The target is tubulin-specific chaperone A from Metschnikowia.

Target sequence: MMAPSHLKVHTSALERLMKERTMYLKEVEEGSKQIEEMKLREAESYEIKKQEELVRESQRAIVAVDIKLEKEKKCLSDIILDYDGAESLEAAKDVLKRYEIVFGAR

Starting nanobody, numbered sequentially along the chain: EVQLVESGGGLVQTGDSLRLSCAASGSTSGIYAMAWFRQAPGKQRELVARVITGEPTTYADFAKVRFTISRDTAKQTVYLQMSSLRPEDTAVYYCAVASLRGAYWGQGTQVTVSS

Predicted starting complex, target first:
């Protein structure tokens, strides 16, 4: 069994972080909808505060993921710049193109 | 695996409105971000507007007041409504999508705004 290359490791790391971010974004959206529904039905204040804390936790997770994403994006970009091996760069370039769509102009 | 077709561009005059469309076809499940970018001659490509599932819509500063992005998820189509067009809006406008499977860019639609 061969160890994954430096190129593959960082390509996969960036892909995983982008998927993780998407998961947390869905949690924020679903939790925020639940908070609005709880307010409309006049749920107990402590129930609403508990749900707000869960949403805030997901929001903090997004901040943490975004820091890691920036580091991994830079790392992968540097690997591609200096790459002189035989592996295809197609997957790495694709994930960086996805990054541009999500984060470009930030 | 995802094909993008932009339409709605053309030649218009200052102050006119245009609506751009971008239809996505193929393996469109898993699309989580859709955006419009533009590129004027001699300039770098720049974001116009972006919609990401679970995030507030993002607009470039020049677009915040005059442009509106919207999405029809049933048709897998994203729109860009452009109002009060100016000559500096002249550019090729590109639709782009990010899915869990890849990034996809359209071929672009030309918008030309004459004075």

All structures and binding outcomes here are computed predictions for each variant, not measurements.

## Round 1

The starting nanobody is the first template, the best design so far. What happens when its CDR3 takes the change Ser99 to Tyr?

Result: Predicted affinity falls. Ser99 only grazes target Arg98, and the tyrosine variant cannot be placed reliably, so the contacts offer no explanation.

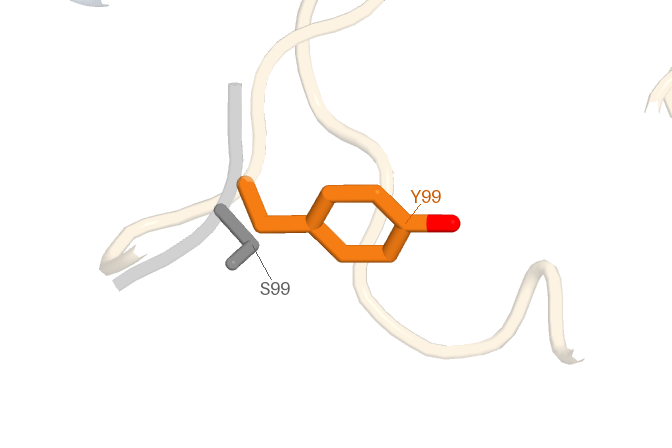
Ser99 to Tyr, with the old side chain gray and the new one orange; target residues, blue in other close-ups, are too distant to appear. Dashes in these pictures mark polar contacts in a single prediction; some don't hold up in repeat predictions, and the text doesn't count them.

## Round 2

How does Ala103 to Leu in CDR3 affect the complex?

Result: It is predicted to destabilize the complex greatly. Ala103 rests against target Lys97 and Arg98, and its backbone hydrogen-bonds to target Asp94. Leucine yields no dependable binding geometry, perhaps because it crowds this close approach.

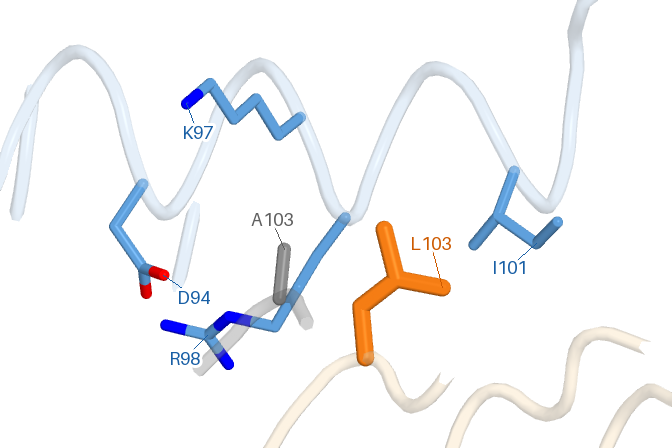
Ala103 to Leu beside target Asp94, Lys97, Arg98 and Ile101.

## Round 3

What does Val97 to Leu in CDR3 do?

Result: Predicted affinity is about the same, and the template keeps valine. Either side chain only brushes target Ile101. Binder Leu100 gains contact with target Lys19, without evident benefit.

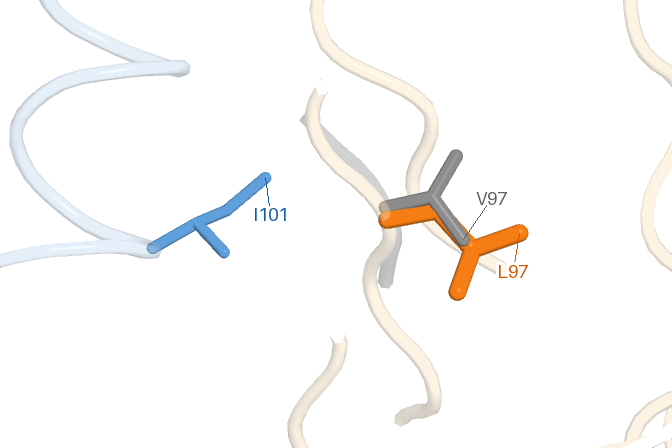
Val97 to Leu near target Ile101.

## Round 4

How does the design fare with Ala103 to Trp in CDR3?

Result: The modelled interface deteriorates. The variant has no trustworthy placement, and the large ring may not fit where alanine meets target Lys97 and Arg98.

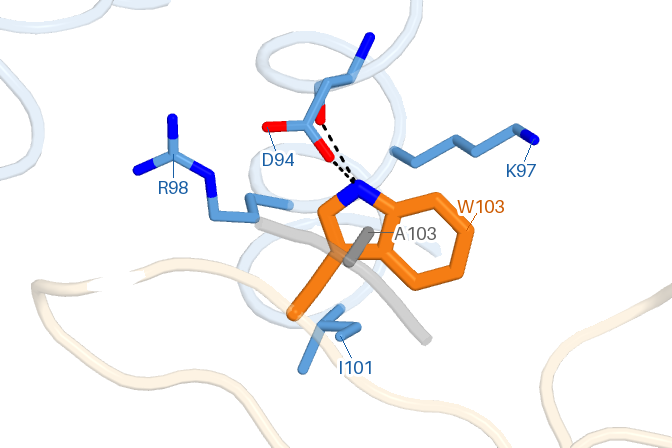
Ala103 to Trp with target Asp94, Lys97, Arg98 and Ile101.

## Round 5

What follows from Thr53 to Glu in CDR2?

Result: The change is predicted to be damaging. Thr53 lies at the fringe of target Leu25 and Glu29. Repulsion from that glutamate is conceivable, but the variant's structure is too uncertain to show a cause.

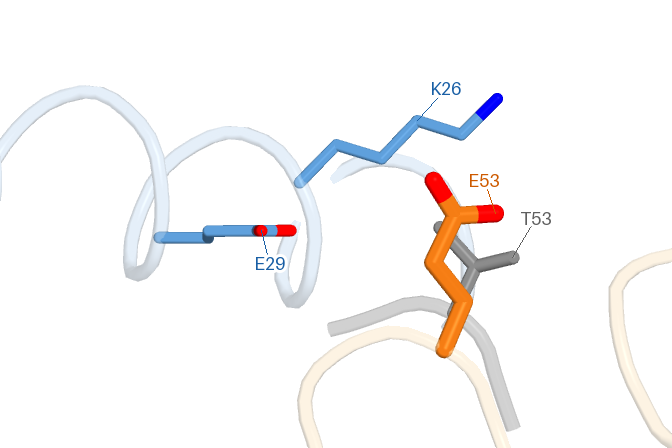
Thr53 to Glu near target Lys26 and Glu29.

## Round 6

What if Thr53 to Leu in CDR2 accompanies Leu100 to Gly in CDR3?

Result: Predicted affinity falls. Thr53 lightly touches target Leu25 and Glu29, as Leu100 does target Lys19 and Arg98. No reliable arrangement emerges for the variant, and neither change can be blamed alone.

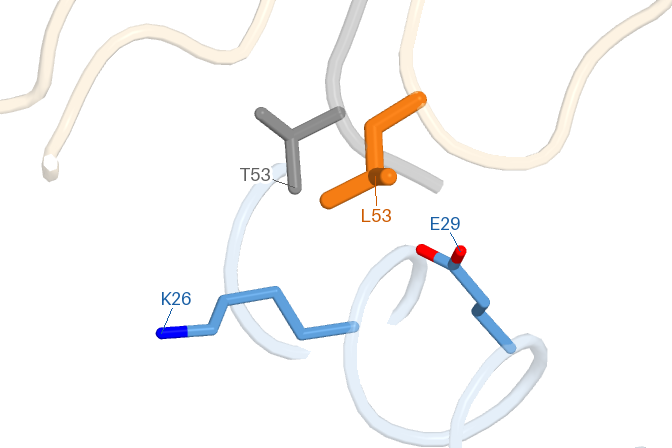
Thr53 to Leu near target Lys26 and Glu29.

## Round 7

What is the effect of Ala96 to Ile in CDR3?

Result: It is predicted to destabilize the complex. Ala96 sits against target Ile101, whereas the variant's placement is uncertain. Isoleucine branches next to the backbone, a shape that may be awkward here.

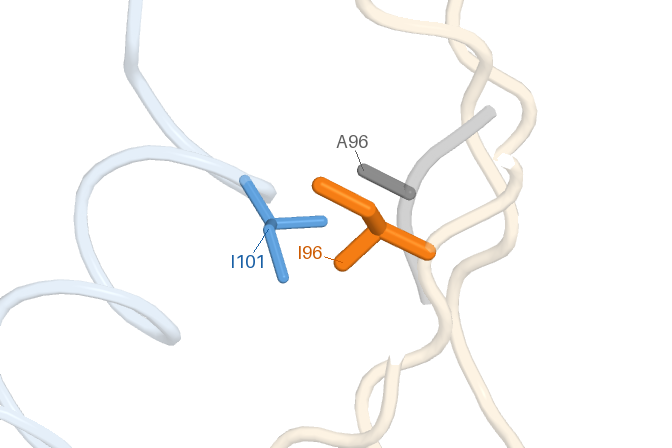
Ala96 to Ile beside target Ile101.

## Round 8

How does the interface respond to Ala103 to Ile in CDR3?

Result: The modelled interface deteriorates sharply, leaving no credible binding geometry. Leucine, tryptophan and isoleucine all lose to alanine, suggesting that a small side chain lets the backbone reach target Asp94.

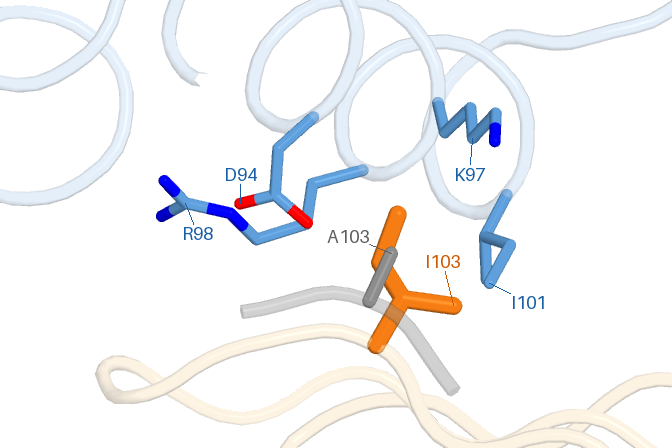
Ala103 to Ile among target Asp94, Lys97, Arg98 and Ile101.

## Round 9

What do Ala98 to Gln and Gly102 to Pro, both in CDR3, do together?

Result: They are predicted to be severely damaging. Binder Ala98 nestles against target Ile101, and Gly102 skims target Asp94 and Arg98. The variant cannot be positioned with confidence. Glutamine may crowd a nonpolar contact, or proline may distort the loop, but the effects cannot be separated.

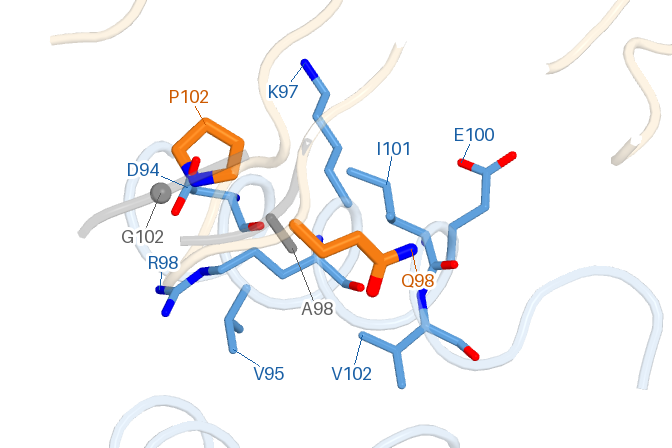
Ala98 to Gln and Gly102 to Pro, overlaid on the earlier design's pose, with target residues including Asp94, Arg98 and Ile101.

## Round 10

What comes of pairing Gly54 to Phe in CDR2 with Leu100 to Glu in CDR3?

Result: Predicted affinity rises, and this variant replaces the starting design as the template. Gly54 hardly reaches target Leu25 and Glu29, while the phenylalanine ring lies across target Thr22, Leu25, Lys26 and Glu29. Binder Glu100 only grazes target Arg98. Binder Leu47 and Trp105 lose contact with target Ala105 and Glu100, respectively. The ring's packing plausibly helps, although this round isolates neither change.

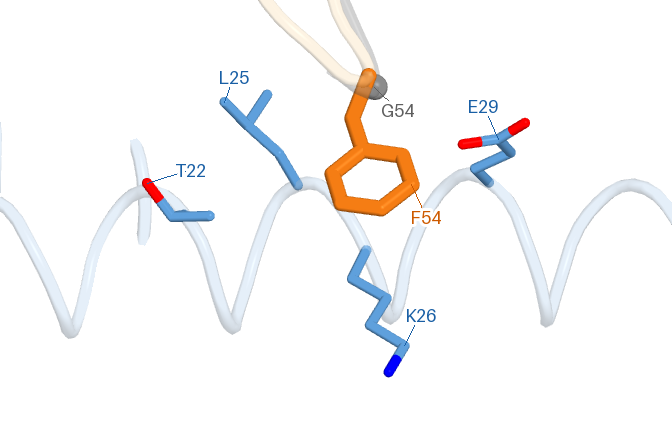
Gly54 to Phe with target Thr22, Leu25, Lys26 and Glu29.

## Round 11

How does Phe54 to Asp in CDR2 fare?

Result: Predicted affinity falls steeply, and no dependable complex emerges. Aspartate removes the ring from the target helix and probably brings a negative charge near target Glu29.

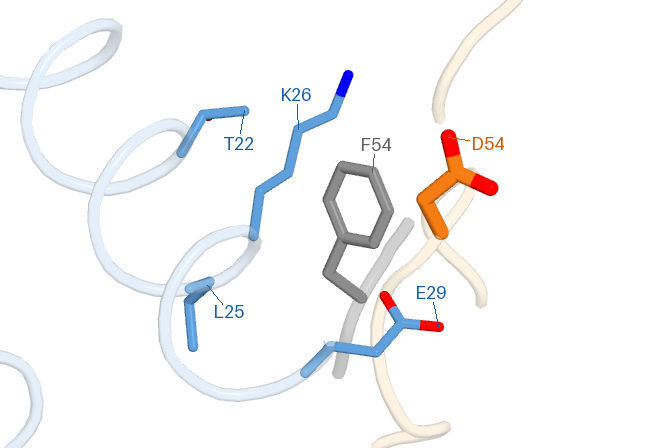
Phe54 to Asp beside target Thr22, Leu25, Lys26 and Glu29.

## Round 12

What about Phe54 to Lys at the same CDR2 position?

Result: It is predicted to destabilize the complex. Lysine forms a salt bridge with target Glu29 but gives up the packing against target Thr22, Leu25 and Lys26. Binder Ala98 also loses target Arg98. The charge pair apparently cannot replace the ring's broad coverage.

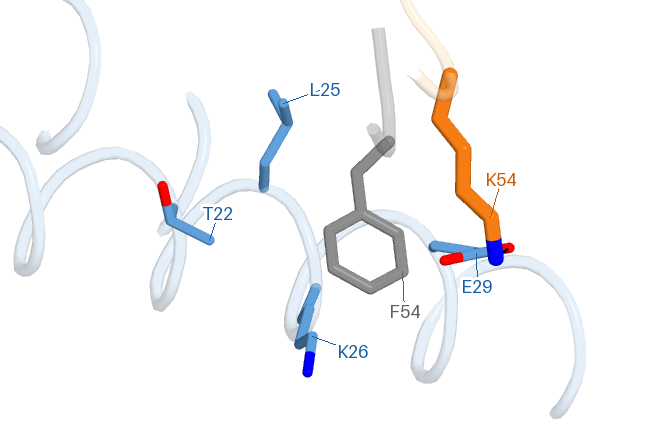
Phe54 to Lys with target Thr22, Leu25, Lys26 and Glu29.

## Round 13

What does Gly102 to Ile in CDR3 bring?

Result: The modelled interface deteriorates. Glycine skims target Asp94 and Arg98, and isoleucine only the latter. Binder Ala98 loses target Arg98, while binder Glu100 gains a backbone hydrogen bond to it, and framework Phe37 and Leu47 gain contacts too. These mixed shifts do not clearly explain the decline.

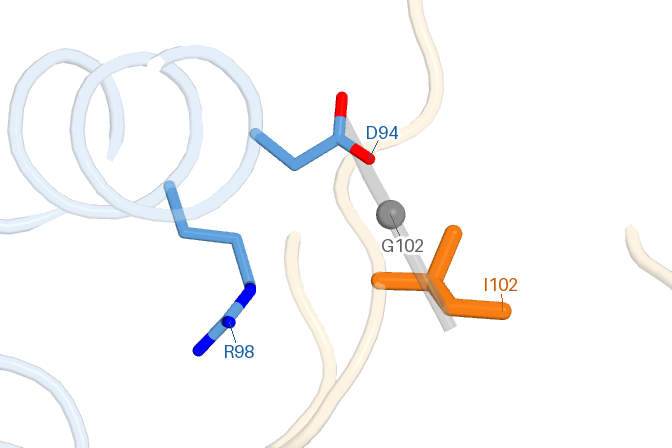
Gly102 to Ile near target Asp94 and Arg98.

## Round 14

What happens with Ile52 to Thr in CDR2 plus Glu100 to Ile in CDR3?

Result: The pair is predicted to be damaging. Ile52 makes a nonpolar contact with target Val102, and binder Glu100 brushes target Arg98. The variant's geometry is unresolved, and lost packing, lost charge or both could be responsible.

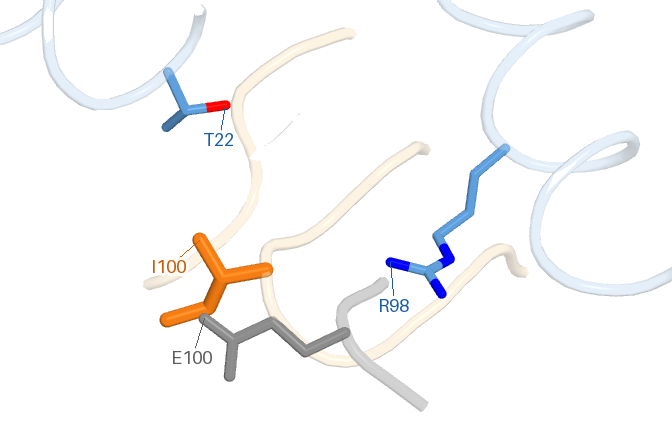
Glu100 to Ile near target Thr22 and Arg98.

## Round 15

How does Phe54 to Asn in CDR2 compare with the template?

Result: Predicted affinity falls. Asparagine touches and hydrogen-bonds to target Glu29 but loses the ring's other contacts, and binder Ala98 parts from target Arg98. Acidic, basic and neutral polar replacements all trail phenylalanine, suggesting that this patch rewards a broad nonpolar surface.

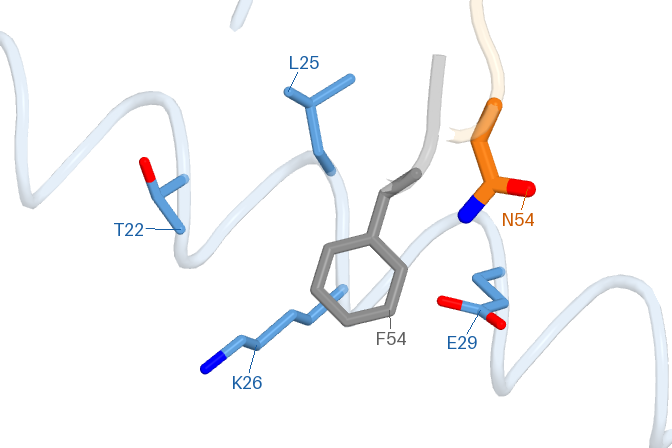
Phe54 to Asn beside target Thr22, Leu25, Lys26 and Glu29.

## Round 16

What does Val97 to Leu in CDR3 do on the current template?

Result: It is predicted to stabilize the complex greatly and joins the template. Leucine, like valine, scarcely meets target Ile101. However, Tyr32 in CDR1 leaves target Val102 and settles against target Met18, Lys19 and Thr22, so the benefit seems indirect, perhaps through repositioned loops. The same change is neutral in round 3, which implies that it depends on binder Phe54, Glu100 or both.

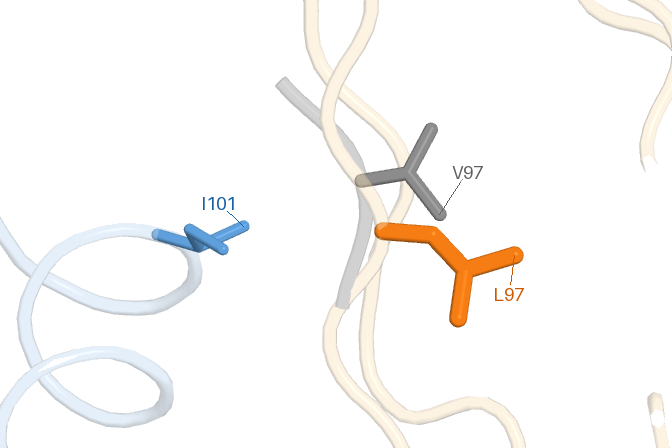
Val97 to Leu beside target Ile101.

## Round 17

What is the outcome of Glu100 to Asp in CDR3?

Result: The modelled interface deteriorates sharply. In this template, binder Glu100 lies against target Lys19, forms a salt bridge with it and makes a backbone hydrogen bond to target Arg98. Aspartate merely grazes that arginine. Binder Tyr32 trades target Lys19 and Thr22 for Val102, which binder Ala33 loses. The charge is unchanged, so the shorter reach is the likely cause.

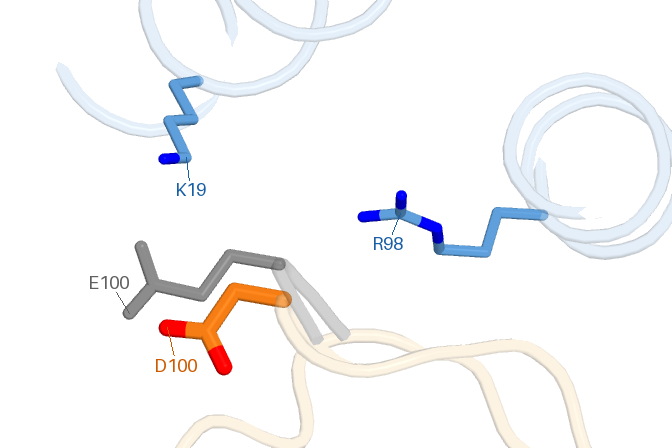
Glu100 to Asp with target Lys19 and Arg98.

## Round 18

How does Thr58 to Glu in CDR2 affect the design?

Result: It is predicted to be advantageous and enters the template. Threonine has no consistent target contact, whereas glutamate forms a salt bridge with target Arg106. This pairing seems to outweigh the loss of a backbone hydrogen bond from binder Ser99 to target Arg98.

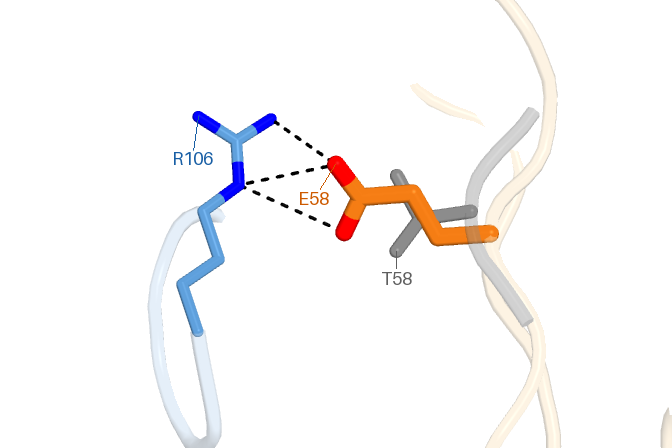
Thr58 to Glu beside target Arg106.

## Round 19

What follows from Ala96 to Tyr in CDR3?

Result: It is predicted to be tolerated, with no clear gain, so the template keeps alanine. Both residues rest against target Ile101. Binder Ser99 regains its hydrogen bond to target Arg98 while binder Trp105 loses target Ile101, possibly an even trade. Size alone therefore seems unlikely to explain round 7, though the templates differ.

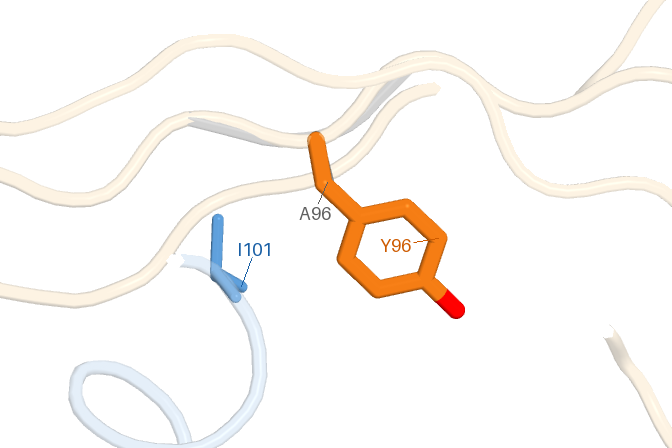
Ala96 to Tyr beside target Ile101.

## What the target favors

The best design carries Gly54 to Phe, Thr58 to Glu, Val97 to Leu and Leu100 to Glu. Its predicted affinity is far above that of the start, and its interface is modelled with confidence.

Final sequence: EVQLVESGGGLVQTGDSLRLSCAASGSTSGIYAMAWFRQAPGKQRELVARVITFEPTEYADFAKVRFTISRDTAKQTVYLQMSSLRPEDTAVYYCALASERGAYWGQGTQVTVSS

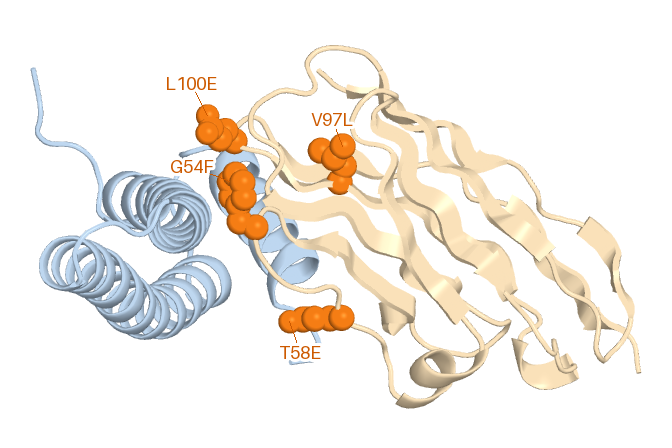
The final complex, with the target pale blue, the binder pale orange and the side chains that differ from the start as orange spheres.

In CDR2, the predictions favor a broad nonpolar side chain at 54, where phenylalanine covers target Thr22, Leu25, Lys26 and Glu29. Acidic residues suit the target's arginines: binder Glu55 pairs with Arg21 and Arg106, and Glu58 with Arg106. Binder Arg50 hydrogen-bonds to the backbone of target Ile101, Val102 and Gly104, though neither it nor Glu55 is varied here.

In CDR3, they favor glutamate at 100, long enough to reach target Lys19. Leucine at 97 helps once Phe54 and Glu100 are present, apparently by settling binder Tyr32 against the target helix. Alanine suits binder position 103, close to target Asp94, Lys97 and Arg98, while binder Ala96, Ala98 and framework Trp105 gather around target Ile101.

The predictions argue against larger hydrophobic residues at binder position 103, polar or charged residues at 54 and aspartate at 100. On the templates tried, they also disfavor isoleucine at 96 or 102, glutamate at 53 and tyrosine at 99.